Design review of a nanobody against a TusA family sulfurtransferase

The starting design was a 126-residue nanobody (VHH) modelled against a sulfurtransferase TusA family protein from Nitrososphaerota. All structures and changes in binding described here were predicted, not measured.

Target sequence: MSQEDSSIKPDKTIDMKGLLCPEPVFRTKQTIKEMNIDEILEVFADDPVAEEDIKSWINKSENELLSFNKDDKLLKFLIRKVK

Starting nanobody: EVQLVESGGGVVQPGGSLRLSCAASGFTVDSYVMYWYRQAAGIERELIASIIRSGDTDYVDSVKGRFTISRDNSENTMYLQMNSLRAEDTGLYYCARAKYSPSGKVIPYGGNYNYWGQGTLVTVSS

Predicted starting complex, target first:
Amino acid sequence: MSQEDSSIKPDKTIDMKGLLCPEPVFRTKQTIKEMNIDEILEVFADDPVAEEDIKSWINKSENELLSFNKDDKLLKFLIRKVK
Amino acid sequence: EVQLVESGGGVVQPGGSLRLSCAASGFTVDSYVMYWYRQAAGIERELIASIIRSGDTDYVDSVKGRFTISRDNSENTMYLQMNSLRAEDTGLYYCARAKYSPSGKVIPYGGNYNYWGQGTLVTVSS
Repeated sequence: MSQEDSSIKPDKTIDMKGLLCPEPVFRTKQTIKEMNIDEILEVFADDPVAEEDIKSWINKSENELLSFNKDDKLLKFLIRKVK
Repeated sequence: EVQLVESGGGVVQPGGSLRLSCAASGFTVDSYVMYWYRQAAGIERELIASIIRSGDTDYVDSVKGRFTISRDNSENTMYLQMNSLRAEDTGLYYCARAKYSPSGKVIPYGGNYNYWGQGTLVTVSS
């Protein structure tokens, strides 16, 4: 059972619907840099390339993907800033 | 009231260097996330670099190691130092500022959520 829709309250939300590669991952990186450790970022995007770009960046940066949902083209991430 | 004016473009040979300036008014350059974009003929604008409020910078792979973004708060100007220029760097270079403060809780980036300058032309040809 996913808890991301009902139990996780993000500290910041960025809405990148309409943006194409590489902007979604680039802006996600810069937003995380300006957040505090342990804060949670909610990300919306709809470029299909952004799914792999953002997941790969989260893994490489050693931040934590709390949840990922995809509904049709709409992507939603919840990311905890660890680093 | 927000204005961004790029300058410093020109014609250079491959391997050459240029320094672009983005003079800002209506805000201070260290109070918003700022970007450089470029646009080659017939192609959409491409994000190439950013500087966040703390001064941390990031670059796309195609320019990393060759381009350096910086800013001078006393002149209220952002810069792009471009070294080792290649023919594929030819294009119209724009500076941009995010419309919304990065300290806000919800930031819409979709669509046209930047203020844009009018661009400065860089031509790299032998």

Residues are numbered sequentially along each chain, not by an antibody scheme. The nanobody sat across a helical face of the target and a neighbouring strand. On the helical face, its framework residues Y37, L47 and V60, with Y35 of CDR1, covered target E23, F26 and R27. In CDR2, S50 hydrogen-bonded to target Q30, I52 lay against target Q30, K33 and E34, and salt bridges joined R53 to target E34 and D58 to target K29 and K33. CDR3 followed the strand, where P102, G104, K105 and I107 made backbone hydrogen bonds to target K12 or T13.

(1) G104E replaced a CDR3 glycine whose backbone hydrogen-bonded to target K12. The mutation was predicted to stabilize binding, and this variant became the current lead. Glutamate made the same backbone bond, so the contacts did not explain the gain. A residue less flexible than glycine may have steadied the loop.

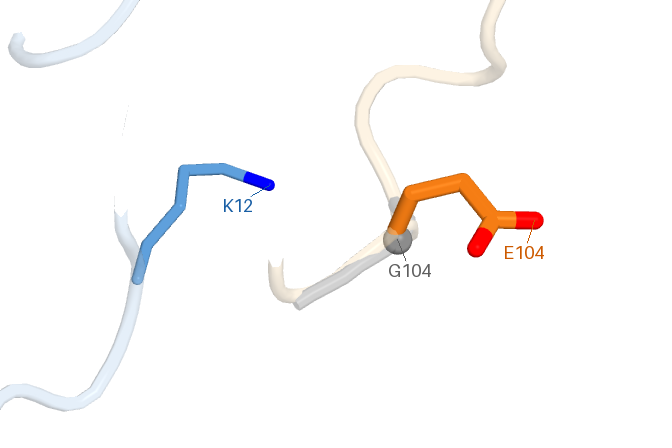
G104E beside target K12, with the old side chain in gray, the new one in orange and target residues in blue. Here and below, any dashes link polar atoms that lie close in one sampled model; only those that persist from model to model count as bonds in the text.

(2) Y109I changed a CDR3 tyrosine that rested against target I14, M16, L19 and R27 and paired its backbone with that of target D15. The variant was predicted to bind more loosely than the current lead and was dropped. Isoleucine only leaned on D15, without the backbone bond. A short, branched side chain probably could not reach from strand to helix as the ring had.

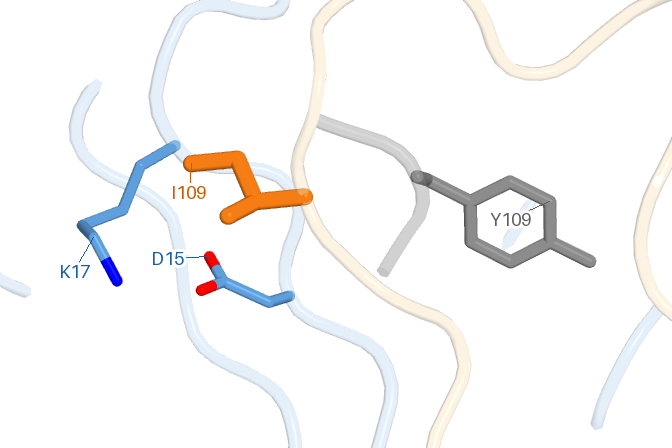
Y109I with target D15 and K17, the earlier binder overlaid on the new pose.

(3) D56G+E104K removed a CDR2 aspartate salt-bridged to target K33 and reversed the charge of the CDR3 residue bonded to target K12. With both mutations present, the modelled hold on the target loosened, and neither was kept. G56 had no lasting contact, while K104 retained the backbone bond. Binder D58 picked up a bridge to K33, and R53 lost its packing against target E34. Either the missing aspartate or a lysine placed near K12 could have been responsible.

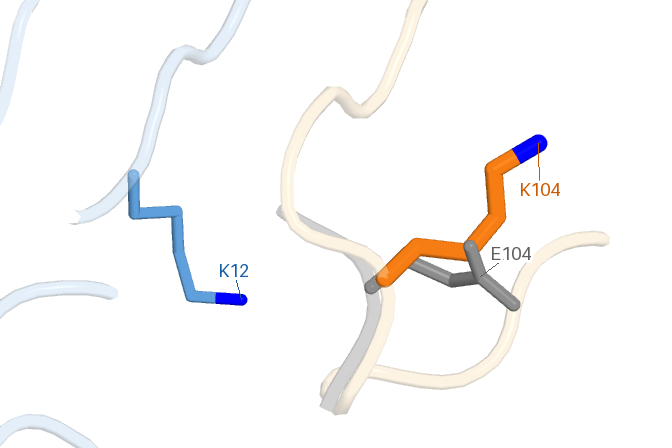
E104K beside target K12.

(4) P102L+G110K altered two CDR3 residues: the proline had bonded through its backbone to target K12 and touched target E34, and the glycine had paired with the backbone of target D15. Predicted affinity roughly equalled that of the current lead, which stayed in place. L102 kept the proline's contacts and added target Q30, whereas K110 lost the D15 bond and sat near the like charge of target K17. A gain and a loss may have cancelled, or both may have mattered little.

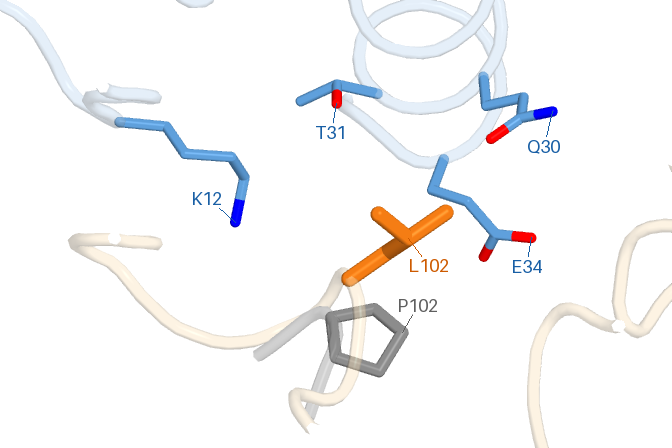
P102L with target K12, Q30, T31 and E34.

(5) I107R replaced a CDR3 isoleucine that lay on target I14 and made backbone-to-backbone bonds with target T13 and D15. Predicted binding was greatly reduced, and the variant was discarded. It could not be placed reliably on the target, so its contacts were unknown. A long, charged side chain plausibly disrupted the strand pairing that a hydrophobic, beta-branched one had supported.

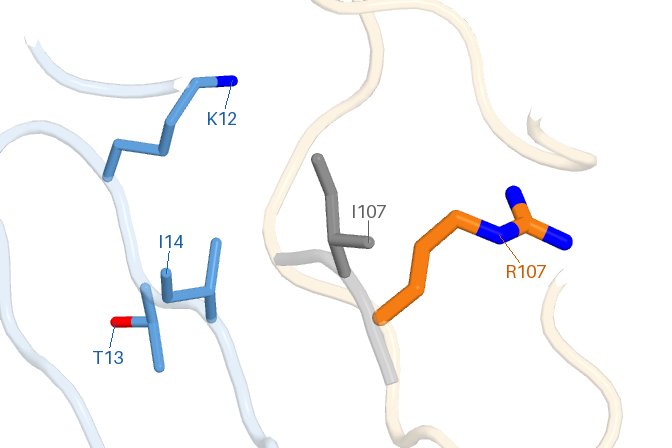
I107R with target K12, T13 and I14, the variant overlaid on the earlier design's pose.

(6) P102D+E104G changed two CDR3 residues whose backbones bonded to target K12, the proline also touching target E34. The pair was computed to destabilize binding and was set aside. The pose shifted, leaving D102 grazing target D11 and G104 grazing target P10, T13 and E42. Binder Y109 and N114 gained contacts with target K17 and R27, respectively, but S50 lost its bond to target Q30, and K105 and V106 lost their bond and packing to target T13. Giving up proline while restoring glycine may have left the loop too mobile.

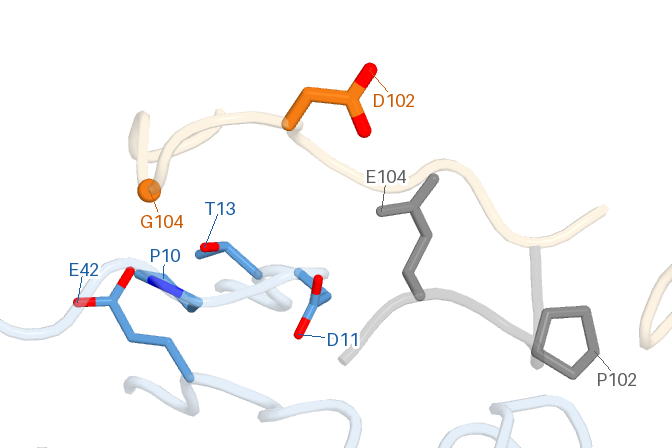
P102D+E104G with target P10, D11, T13 and E42, the earlier binder overlaid on the new pose.

(7) D58Y+Y113L replaced a CDR2 aspartate that touched target F26 and bridged to target K29, along with a CDR3 tyrosine lying against target L19 and R27. The variant was expected to bind far more loosely than the current lead and went no further. No dependable pose emerged. Loss of the salt bridge, added bulk at 58 and loss of the ring at 113 were all possible causes.

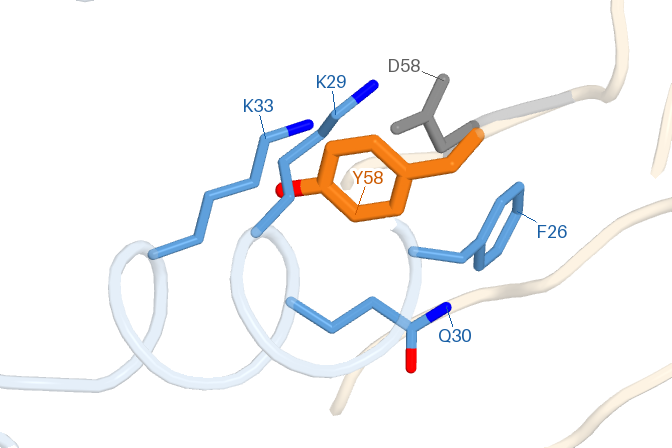
D58Y with target F26, K29, Q30 and K33, the variant overlaid on the earlier design's pose.

(8) D56R+K105T changed the CDR2 aspartate bridged to target K33 and the CDR3 lysine whose backbone paired with target T13. With these mutations, the predicted hold loosened sharply, and the current lead stood. The variant's position on the target was uncertain. Arginine at 56 would be expected to repel K33, although its effect could not be separated from that of the threonine.

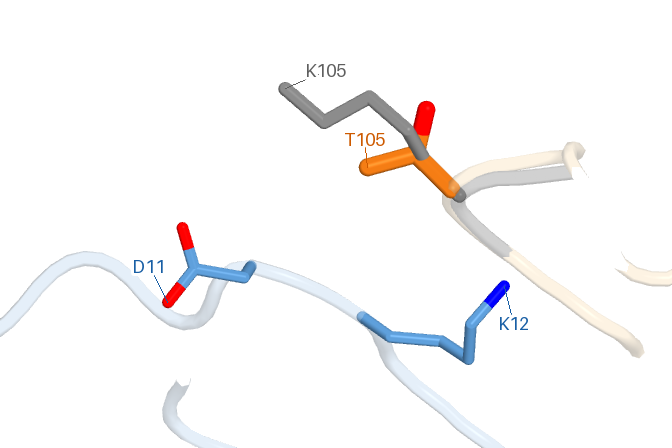
K105T with target D11 and K12.

(9) S103R+G110A altered a CDR3 serine that only brushed target K12 and the glycine paired with the backbone of target D15. Computed affinity about matched that of the current lead, and the pair was not adopted. R103 likewise only brushed K12, and A110 made no consistent contact. This suggested that position 103 had room to spare and that the backbone bond at 110 was dispensable.

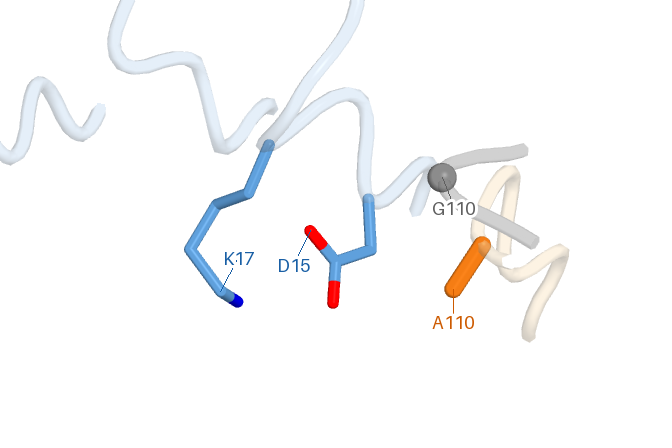
G110A with target D15 and K17.

(10) K105D reversed the charge of the CDR3 residue whose backbone paired with target T13. Predicted binding was reduced, so lysine stayed. Aspartate kept the backbone bond, leaving no lost contact to account for the result. One possibility was repulsion from nearby target D11.

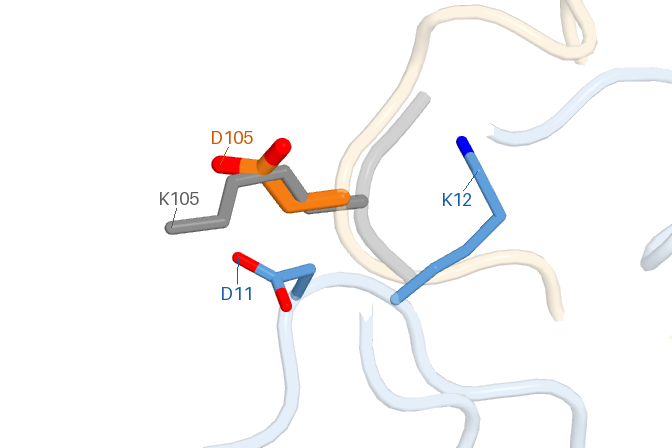
K105D with target D11 and K12.

(11) P102K+K105H replaced the proline that contacted target K12 and E34 and the lysine paired with target T13. The combination was predicted to be destabilizing for binding and was not kept. H105 preserved the backbone pairing, but K102 made only glancing contact with K12, and binder S50 lost its bond to target Q30. The contacts pointed toward position 102, though losing the charge at 105 may also have mattered.

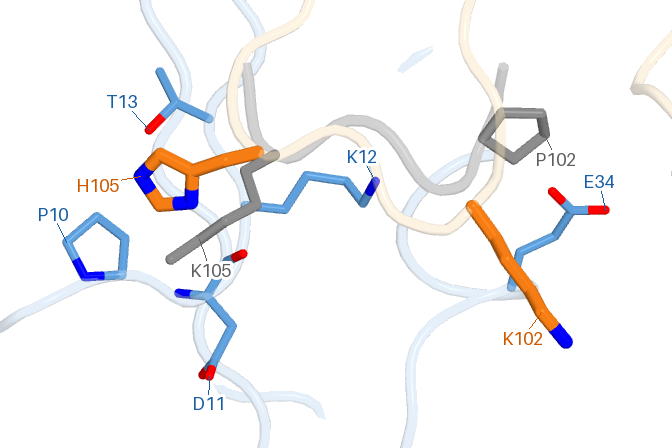
P102K+K105H with target P10, D11, K12, T13 and E34.

(12) S50Y enlarged a CDR2 serine that touched target F26 and hydrogen-bonded to target Q30. The variant was modelled as a looser binder than the current lead, and serine was retained. Tyrosine lay against F26 and Q30 and bonded to target K33 instead, while binder P102 lost its contact with target E34. The ring may have been too bulky for a spot where a small hydroxyl side chain already reached Q30.

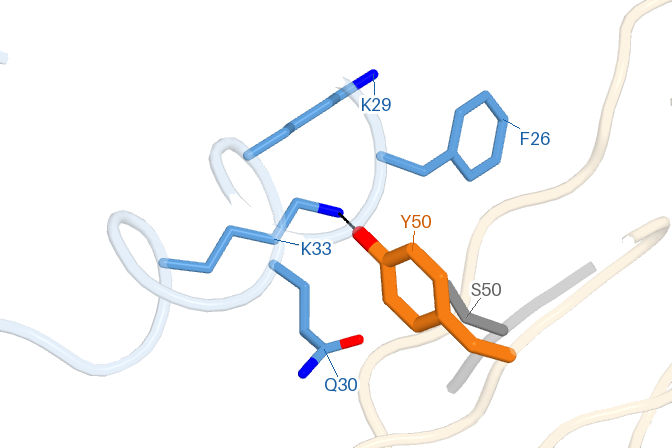
S50Y with target F26, K29, Q30 and K33.

(13) E104Q removed the charge from the CDR3 glutamate whose backbone bonded to target K12. With glutamine present, the predicted hold stayed about the same, and the current lead kept glutamate. The backbone bond persisted. The earlier gain from G104E therefore probably owed more to replacing glycine than to adding a negative charge.

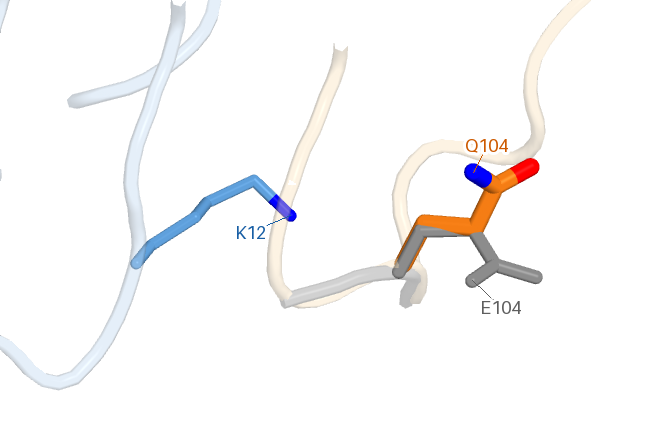
E104Q beside target K12.

(14) E104G+K105N changed the adjacent CDR3 residues bonded to target K12 and T13. Predicted affinity trailed that of the current lead, and the variant was dropped. Both backbone bonds survived, so the contacts offered no explanation. Returning to glycine undid the first variant's mutation and may have been enough, leaving the effect of asparagine unresolved.

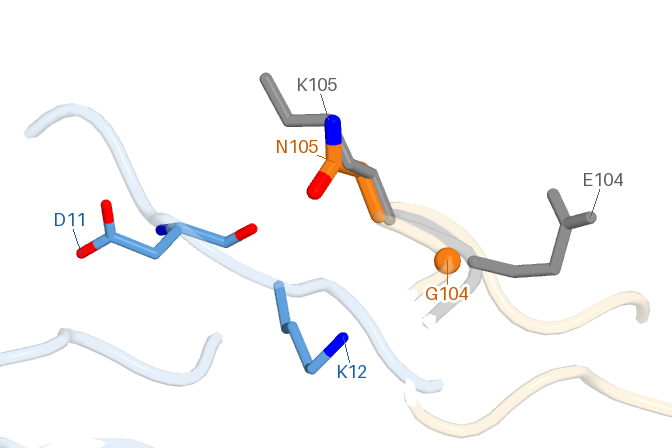
E104G+K105N with target D11 and K12.

(15) D58N+A98D neutralized the CDR2 aspartate that touched target F26 and bridged to target K29, and replaced a CDR3 alanine that had no regular target contact. Predicted binding improved greatly, and the variant became the current lead, with G104E carried along. D98 formed a salt bridge with target R27. N58 gave up the K29 bridge, lay against target F26, Q30 and K33, and hydrogen-bonded to K33. Binder T57 gained a backbone bond to K33, while I107 lost its packing on target I14. Giving R27 an acidic partner was a plausible source of the gain, but this variant alone could not apportion it.

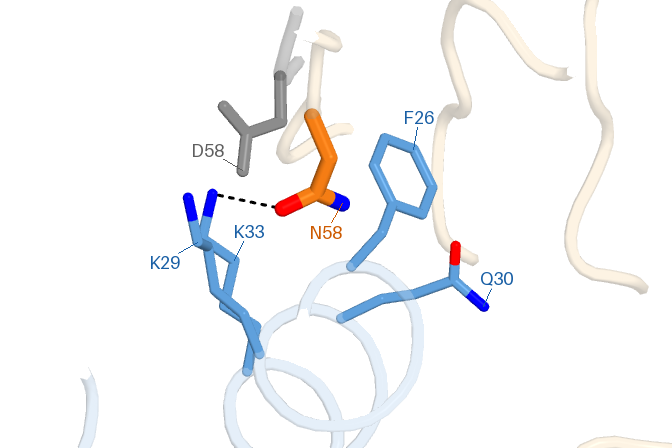
D58N with target F26, K29, Q30 and K33.

(16) I52W+K105D enlarged the CDR2 isoleucine seated against target Q30, K33 and E34 and reversed the charge of the lysine paired with target T13. The pair was computed to be strongly destabilizing for binding and was rejected. No trustworthy pose was found. K105D alone had cost less in an earlier lead, which suggested that tryptophan added to the damage by crowding the helix.

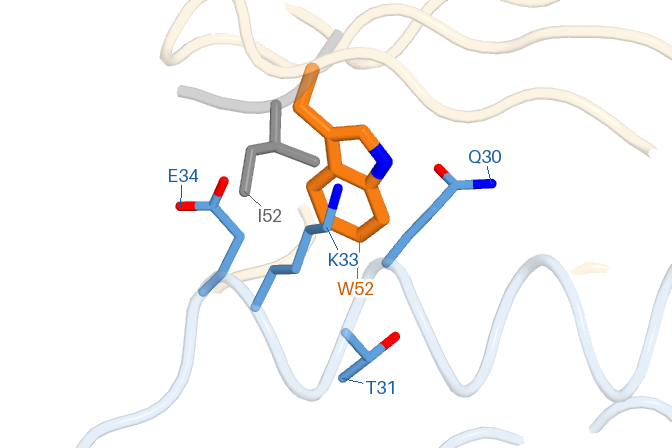
I52W with target Q30, T31, K33 and E34.

(17) N58D+S103T restored aspartate where asparagine had contacted target F26, Q30 and K33, and replaced a CDR3 serine that now had no stable contact. The variant was predicted to bind more tightly than the current lead and took its place. D58 touched F26 and bridged to both target K29 and K33, while T103 only skimmed target K12. Binder V33 gained contact with target E34, I107 regained target I14, and N114 bonded to target R27, although Y35 lost its contacts with Q30. An acid plausibly suited the two lysines better than an amide, but threonine may have contributed. Since D58N proved unnecessary, A98D became the likelier source of the earlier large gain.

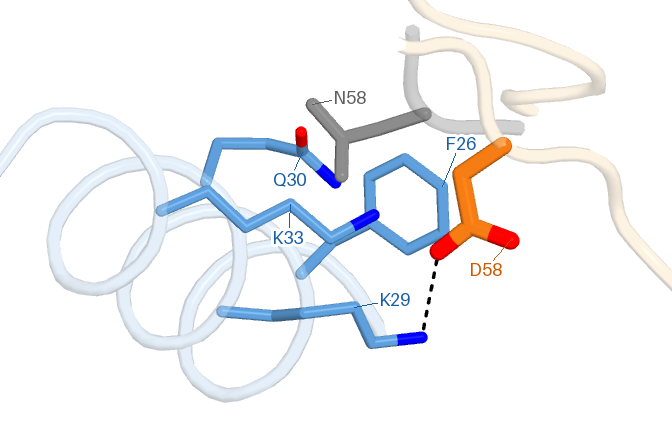
N58D with target F26, K29, Q30 and K33.

(18) K105D, made alone in the new lead, again changed the lysine whose backbone paired with target T13. With aspartate present, the modelled hold loosened, and lysine was kept. The backbone bond again remained intact. The same result in two backgrounds suggested a side-chain effect that the contacts did not capture, perhaps repulsion from target D11 or aspartate's poor fit to a strand conformation.

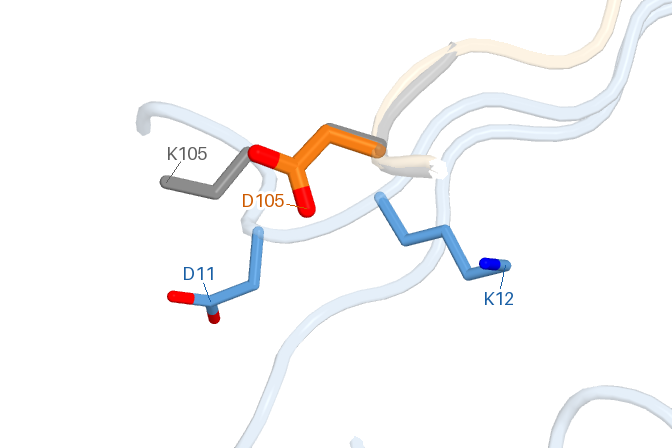
K105D beside target D11 and K12.

(19) I52L+R53G changed the CDR2 isoleucine lying against target Q30, K33 and E34 and the arginine that held E34 through packing, a backbone bond and a salt bridge. Predicted affinity fell short of that of the current lead, which was retained. Leucine touched the same residues as isoleucine, but G53 made no lasting contact, and binder V33 also came away from E34. Loss of the arginine was the likelier cause, though it was not tested alone.

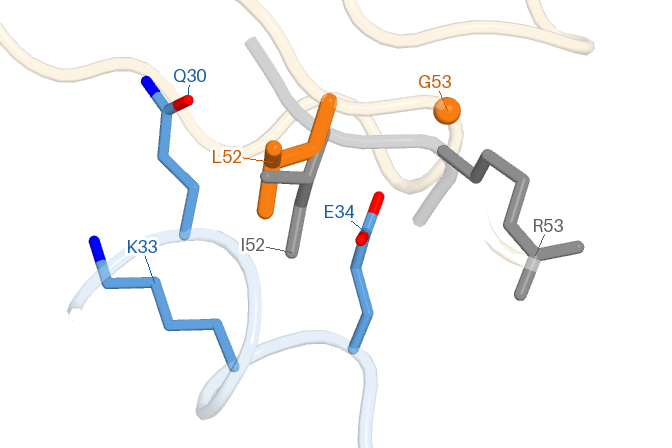
I52L+R53G with target Q30, K33 and E34.

The best design overall was variant 17, which differed from the start by A98D+S103T+G104E. It was predicted to bind far better than the starting nanobody, and its interface was modelled with confidence.

Final nanobody: EVQLVESGGGVVQPGGSLRLSCAASGFTVDSYVMYWYRQAAGIERELIASIIRSGDTDYVDSVKGRFTISRDNSENTMYLQMNSLRAEDTGLYYCARDKYSPTEKVIPYGGNYNYWGQGTLVTVSS

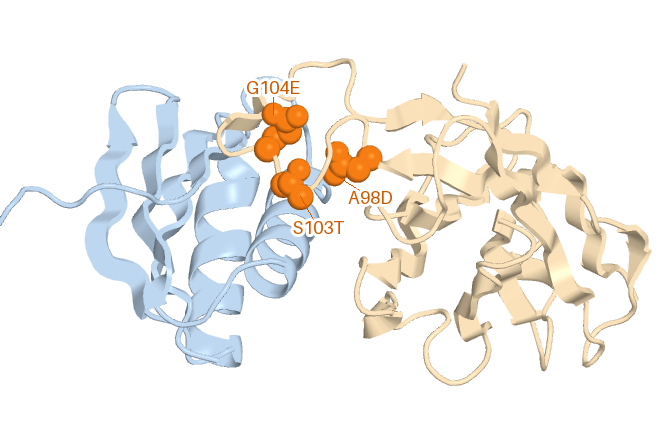
The whole final complex, with the target in pale blue, the binder in pale orange and the side chains that differ from the start as orange spheres.

On the target's helical face, the predictions favored complementary charges: binder D98 for target R27, D58 for target K29 and K33, D56 for target K33, and R53 for target E34. Among these, they favored a small polar residue at binder position 50 and a medium aliphatic one at 52, with binder Y35, Y37, L47 and Y113 covering target L19, E23, F26 and R27. Along the target strand, they favored CDR3 backbone pairing with T13 and D15, supported by a hydrophobic isoleucine at 107, an aromatic ring at 109, lysine at 105, and glutamate or glutamine rather than glycine at 104. Binder positions 103 and 110 appeared more tolerant, and 102 kept its contacts as proline or leucine.

The clearest things to avoid, each predicted to weaken binding on its own, were arginine at binder position 107, isoleucine at 109, aspartate at 105 and tyrosine at 50. On the less direct evidence of paired mutations, the predictions also disfavored large aromatics at 52 or 58, charged residues at 102, and the loss of binder R53, D56 or Y113.